The binder covered a mostly helical patch of a ParB/Sulfiredoxin domain-containing protein from the Terrabacteria group, where hydrophobic side chains lay beside charged ones. All structures were computed, and every effect on binding was a prediction drawn from a model's assessment of the interface, not a measurement.

Target sequence: MRREDLVTHDAQIARVHEIMAVYESMGIAVQYSLRGVPLHDLIATQDAIEREKYPLVLQHVRDGDLNVPIIVEEHFIDDAEVRYVLDGHCRTRAMIELGHSRIEAYVLFSPAGTFNSNFIAVARKYGNIRVKDLKMV

Starting binder, a 92-residue minibinder: SEYERRLRAASDEEAFRLVRERAREARREGALRRTDVRLGIEVLKRMYDRGSPAADDFARLLRDIFREFGIDQDLLRIIFLALLGNLPEVLQ

A model of the two together, with the target as the first chain:
Amino acid sequence: MRREDLVTHDAQIARVHEIMAVYESMGIAVQYSLRGVPLHDLIATQDAIEREKYPLVLQHVRDGDLNVPIIVEEHFIDDAEVRYVLDGHCRTRAMIELGHSRIEAYVLFSPAGTFNSNFIAVARKYGNIRVKDLKMV
Amino acid sequence: SEYERRLRAASDEEAFRLVRERAREARREGALRRTDVRLGIEVLKRMYDRGSPAADDFARLLRDIFREFGIDQDLLRIIFLALLGNLPEVLQ
Repeated sequence: MRREDLVTHDAQIARVHEIMAVYESMGIAVQYSLRGVPLHDLIATQDAIEREKYPLVLQHVRDGDLNVPIIVEEHFIDDAEVRYVLDGHCRTRAMIELGHSRIEAYVLFSPAGTFNSNFIAVARKYGNIRVKDLKMV
Repeated sequence: SEYERRLRAASDEEAFRLVRERAREARREGALRRTDVRLGIEVLKRMYDRGSPAADDFARLLRDIFREFGIDQDLLRIIFLALLGNLPEVLQ
């Protein structure tokens, strides 16, 4: 992964708006906020970290070249906030391994506390595994 | 739009034709619209929901078109998962 292949801040906010538009087309109103979130409880929506990609992402995170917020969905389930990573599994893993406790995220949410999201089912299919516990393949 | 109306009413065979025609128009325009991406994936969802034997071929068609226009692959994964709840094997 070369530096010019890194996601930009402008590209990331554009992704957020595209995701919101998809939910709108499904009849689901979603809002976002940009804030720090705890790292260790983030739930994965993929089954592994890419072995080829990860070392390069870690290097850029360590060097301060890659500080673009991740994208998460936040749901209130059984009186607890649960956050699913939509984009940024490698960055999340890198931040954890570098000893950080929080990461900047675009947090997608509903004022009602939850919404009908396929990512809840996707994460459940993979065992609701936290990003910190993902295998590398 | 007229494209959206036709595509929503199309048979599987007609959907291939309409999407290919739209891709040719997008080549002349120099860009694929984000509504074109979303509508294509919605039709693909319809095909999988119905158990259409054409679904995998349609997924490959969409993949090839999206690659041609340099569509953000990380965003495509998110859109597919948001709309379909799964990432079709032919797209991995």

The binder's helix 5 supplied most of the starting contacts, setting L75, I78, I79, L81, A82 and L83 against a target surface that included I19, V22, M26 and F119. Binder D72 and D74 formed salt bridges with target R15, and R34, from binder helix 3, formed one with target E18. Each mutant was made from, and compared with, the best design so far, called the incumbent. All substitutions were in the binder.

R77S+I78F was predicted to be strongly deleterious. On helix 5, R77 had hydrogen-bonded to target T45 and the backbone of target L86, whereas serine made no lasting contact. Phenylalanine at 78 kept target I19 and F119 but traded L86 and D87 for V22 and Y23. Both substitutions thus let go of the same target strand, and either could have been responsible.

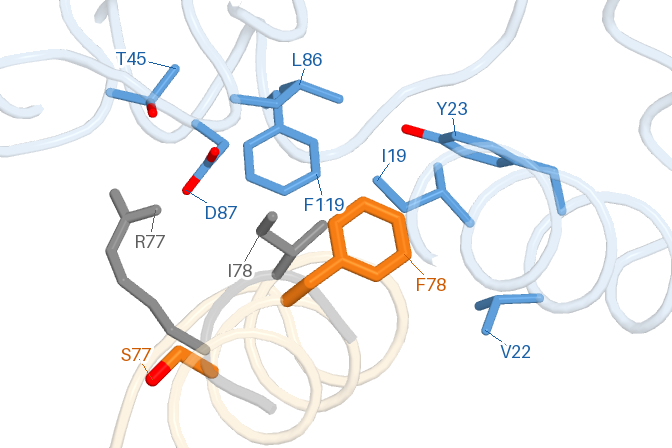
R77S+I78F, with old side chains gray, new ones orange, and target I19, V22, Y23, T45, L86, D87 and F119 blue. Dashes in these pictures mark polar contacts in a single prediction; the text goes by what most predictions agree on, which may be fewer bonds.

G85A+N86P, in the loop after helix 5, was predicted to be deleterious. Binder G85 had only grazed target N118, V122 and K125; alanine settled against N118, while proline, like the asparagine before it, just brushed K125. Binder I78 lost target D87. Both substitutions restrict the backbone, which may have strained the loop.

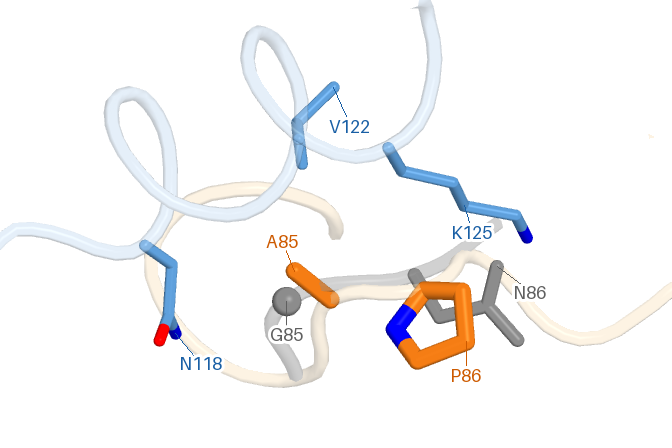
G85A+N86P near target N118, V122 and K125.

For L84Y, the prediction was neutral. Either side chain, at the end of helix 5, made only glancing contact with target N118, suggesting a peripheral position. Binder L83 gained a backbone hydrogen bond to N118 and binder I78 lost target F119. The starting design remained the incumbent.

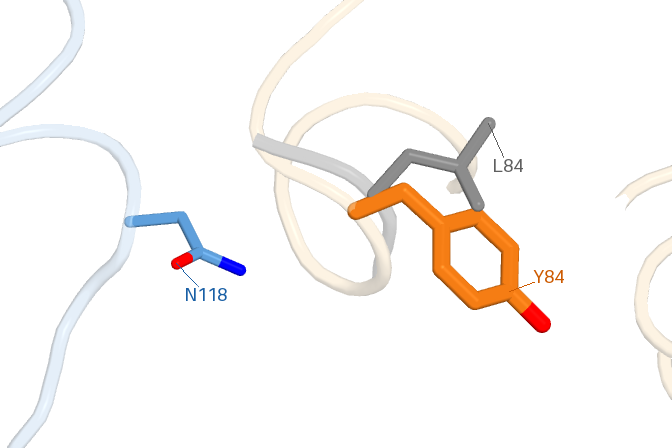
L84Y beside target N118.

G85Y was predicted to be deleterious. Tyrosine rested against target N118 and V122, which glycine had hardly reached, but binder I78 again lost target D87. Added contact was not enough, perhaps because this loop needs a backbone conformation that glycine adopts most easily.

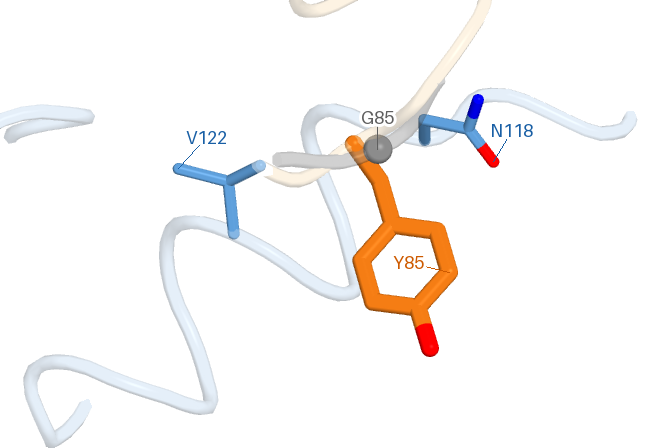
G85Y with target N118 and V122.

R77N+L83R came out as strongly deleterious in the prediction, and the binder could not be placed reliably. Asparagine was probably too short for the hydrogen bonds of binder R77, and arginine brought a charge where L83 had covered hydrophobic target V22 and M26. Their effects could not be separated.

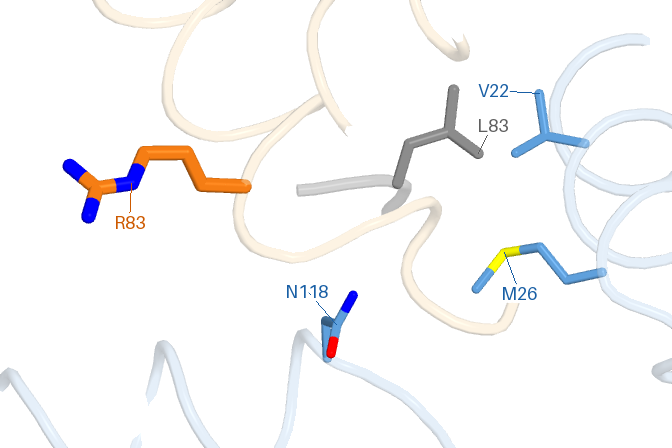
L83R, laid onto the earlier design's pose, with target V22, M26 and N118.

A strongly deleterious effect was also predicted for L81R+L83D, again with no dependable binding mode. Binder L81 had lain against target F119, and L83 against target V22 and M26. Charged groups are costly to strip of water, and these nonpolar partners probably offered nothing in return.

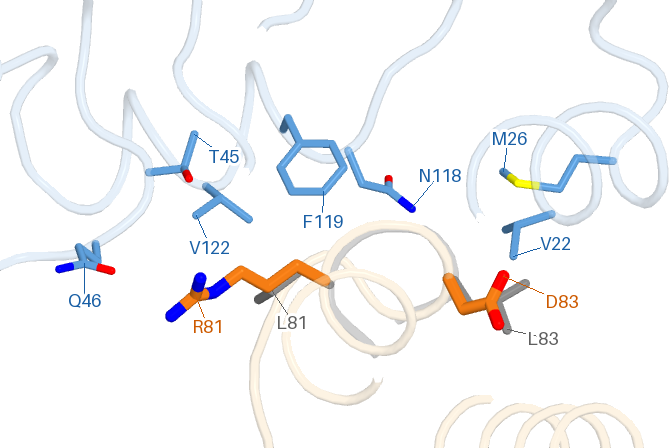
L81R+L83D among target V22, M26, T45, Q46, N118, F119 and V122.

E42S+I78R was predicted to be strongly deleterious, leaving the binder's position uncertain. E42, on binder helix 3, had merely skimmed target S25, whereas I78 had nestled among target I19, L86, D87 and F119. Arginine in that largely hydrophobic site was the likelier cause, although it was not tested alone.

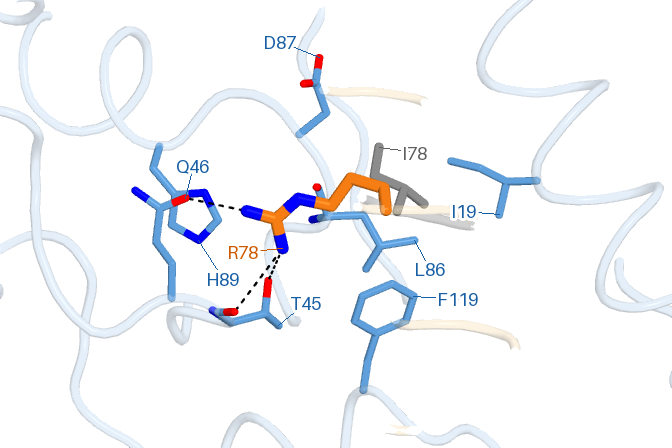
I78R with target I19, T45, Q46, L86, D87, H89 and F119.

I79R was predicted to be strongly deleterious by itself. Isoleucine on helix 5 had leaned on target V22, and with arginine no trustworthy complex emerged. Acidic target E18 lay nearby, but apparently could not compensate for the loss of a compact nonpolar side chain.

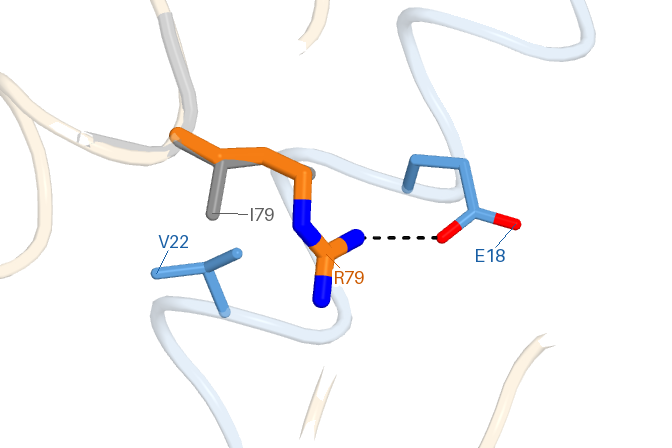
I79R near target E18 and V22.

The prediction for D72G+I78W was strongly deleterious, with no convincing placement of the binder. Glycine removed the loop carboxylate that had paired with target R15, and tryptophan was much bulkier than the isoleucine between target I19, L86 and F119. Lost charge pairing, crowding or both could explain the result.

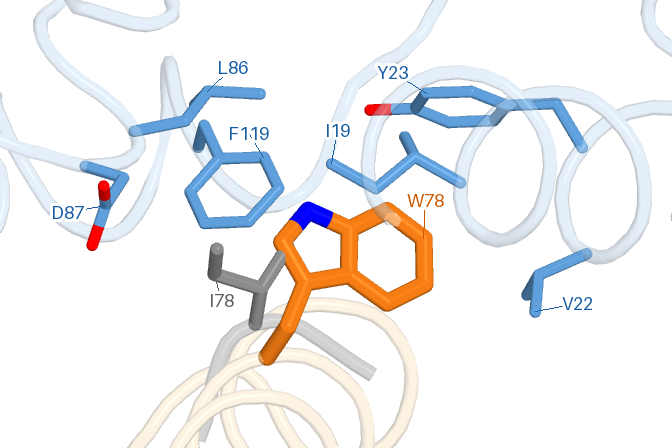
I78W amid target I19, V22, Y23, L86, D87 and F119.

L75K+N86H was predicted to be deleterious. Lysine kept the leucine's contacts with target R15 and E18 and added a salt bridge to E18, while histidine gave up a faint contact with target K125. However, binder D74, I78 and I79 lost packing against target R15, F119 and V22, respectively. The new salt bridge may have been outweighed by a more loosely seated helix 5.

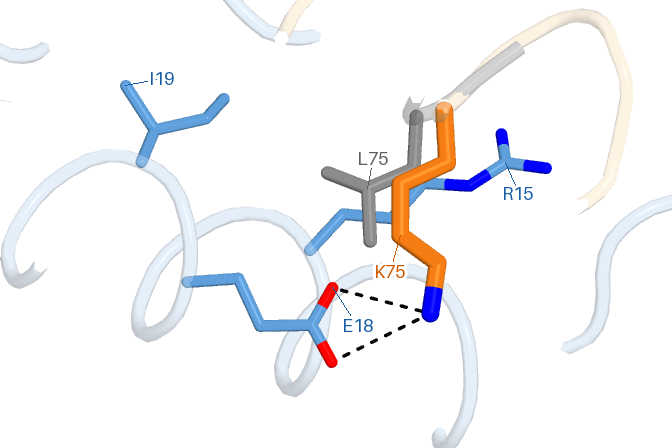
L75K with target R15, E18 and I19.

R38K, on helix 3, was predicted to be neutral and was not kept. Lysine lay against target S25 as arginine had, preserving the charge and most of the reach. Binder D74 lost some packing against target R15, with no evident penalty.

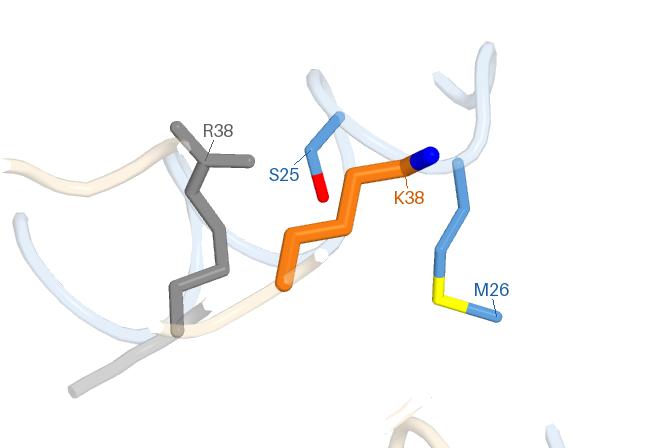
R38K beside target S25 and M26.

For D74E+G85K, the predicted effect was deleterious. Glutamate at the start of helix 5 still touched target R15 but no longer formed the salt bridge, and it stayed near the like charge of target D87. Lysine reached target N118, at the price of the loop's glycine. Either might have mattered, though all the mutants lacking binder G85 had fared worse.

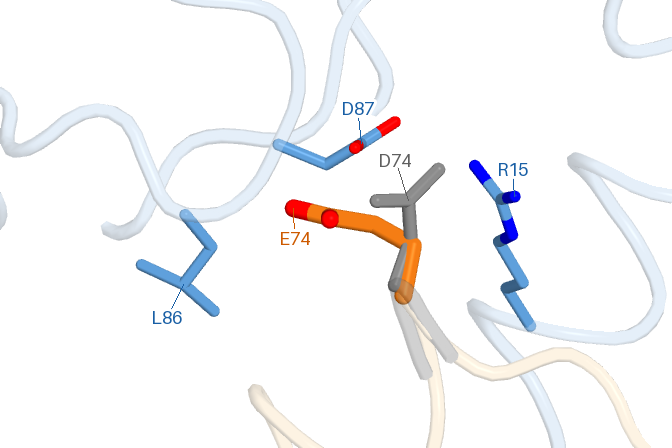
D74E with target R15, L86 and D87.

L81F was predicted to be beneficial and became the incumbent. Leucine had contacted target F119; phenylalanine kept it and extended to target V122, suggesting that the broader ring covered this hydrophobic patch more fully. Neighboring contacts shifted too: binder A82 moved from target F119 to Y23, and binder I78 lost target D87. On helix 3, R34 reached target A21 and R38 hydrogen-bonded to the backbone of target S25.

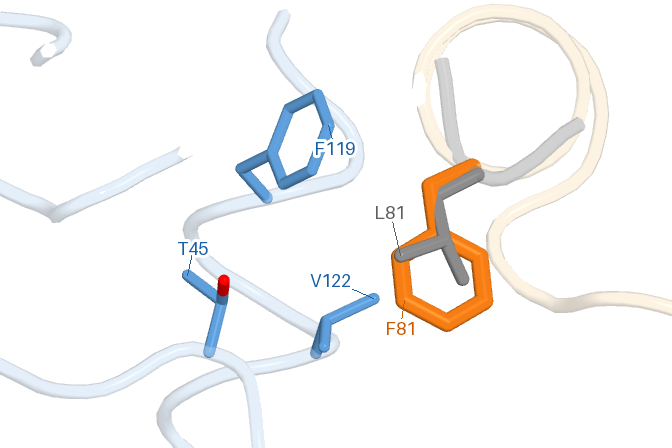
L81F with target T45, F119 and V122.

Against this new incumbent, I65V+I79L was predicted to be deleterious. Position 65, on binder helix 4, had no persistent target contact with either residue. Leucine at 79 only grazed target E18 and V22, where isoleucine had sat firmly against V22, and binder A82 lost target Y23. New contacts from binder R34 to target E18 and binder R77 to target T45 did not make up the difference.

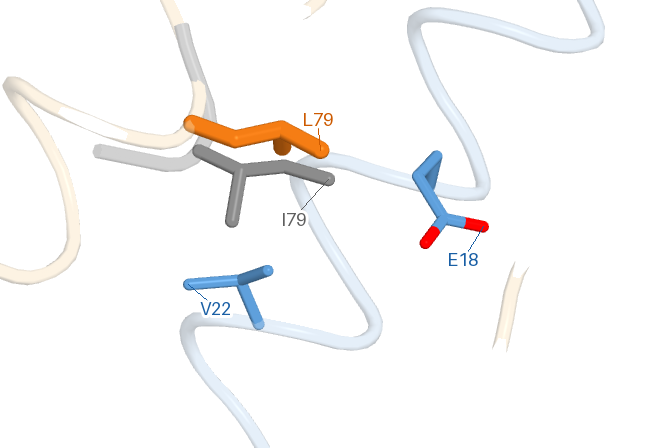
I79L near target E18 and V22.

T35S was predicted to be deleterious, although neither threonine nor serine at this helix 3 position held a contact with the target. Binder R38 lost its hydrogen bond to target S25, and binder A82 lost target Y23. The effect was presumably indirect, and the contacts did not reveal its cause.

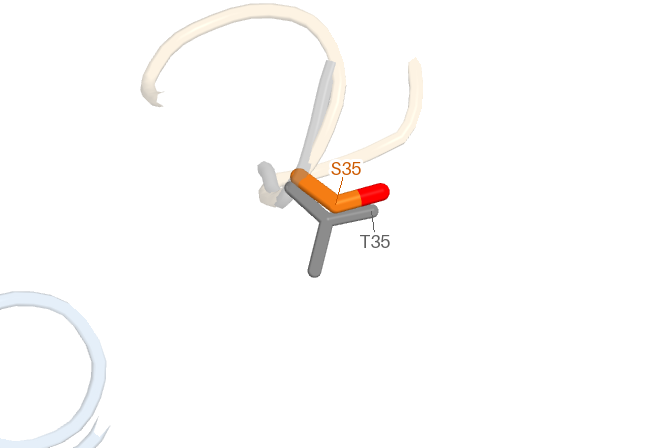
T35S, with the old binder laid onto the new pose and no target residue close enough to draw.

On its own, I79L was again predicted to be deleterious, so I65V was not needed for the earlier decline. The same weakened contact with target V22 appeared, along with the loss of target Y23 by binder A82. As leucine and isoleucine differ only in branching, shape seemed to matter here as well as hydrophobicity.

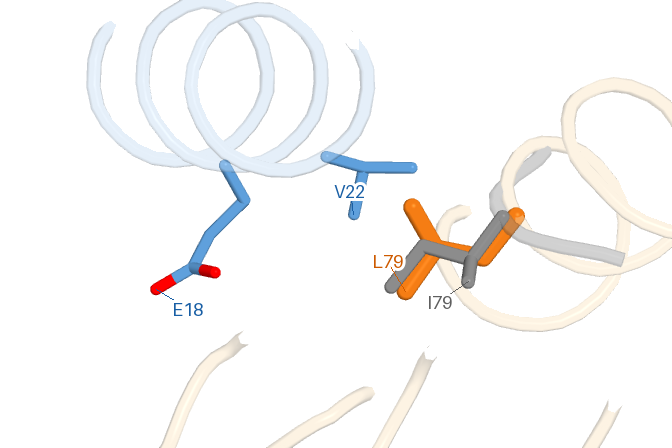
I79L as a single substitution, with target E18 and V22.

T35S+L75F was predicted to be beneficial and replaced the incumbent. In the L81F design, binder L75 had touched only target E18; phenylalanine spanned R15 and E18, plausibly lying along the nonpolar stems of those charged side chains. Serine lightly touched E18. Binder R34 moved from target A21 to A11 and A14, approaching the like charge of R15, and binder R38 left target S25. Because T35S alone had been unfavorable, L75F probably drove the gain, though the two may have cooperated.

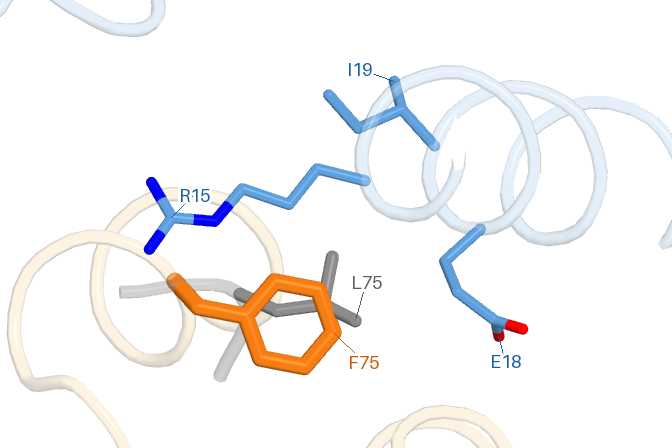
L75F with target R15, E18 and I19.

The best design overall was therefore T35S+L75F+L81F. Its interface was modelled with confidence, and it was predicted to be a large improvement over the start.

Final sequence: SEYERRLRAASDEEAFRLVRERAREARREGALRRSDVRLGIEVLKRMYDRGSPAADDFARLLRDIFREFGIDQDFLRIIFFALLGNLPEVLQ

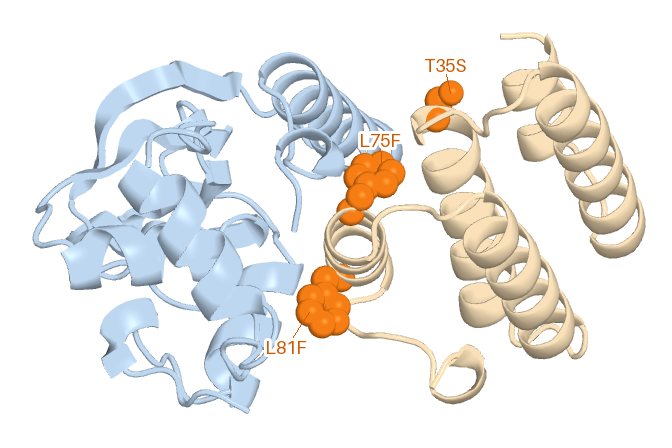
The final complex, with the target pale blue, the binder pale orange and the substituted side chains as orange spheres.

Taken together, the predictions favored a hydrophobic face on binder helix 5, with aromatic rings on its flanks: F75 over target R15 and E18, and F81 over target F119 and V122. Between them they favored isoleucine at 79 against target V22, and at 78 against target I19 and L86, although 78 was only changed alongside other positions. Binder A82 and L83 completed this face, with the backbones of F81 and A82 hydrogen-bonding to target N118.

Charge was best placed around the rim, where the final model paired binder D72 with target R15, D74 with target K53, and R38 with target E18. Binder R77 was absent from the final contacts, but both paired mutants that replaced it had fared much worse. The predictions argued against charged side chains at binder positions 75, 78, 79, 81 and 83, aromatic bulk at 78, leucine at 79, and any of the tested replacements for G85, with the firmest evidence coming from single substitutions at 79 and 85.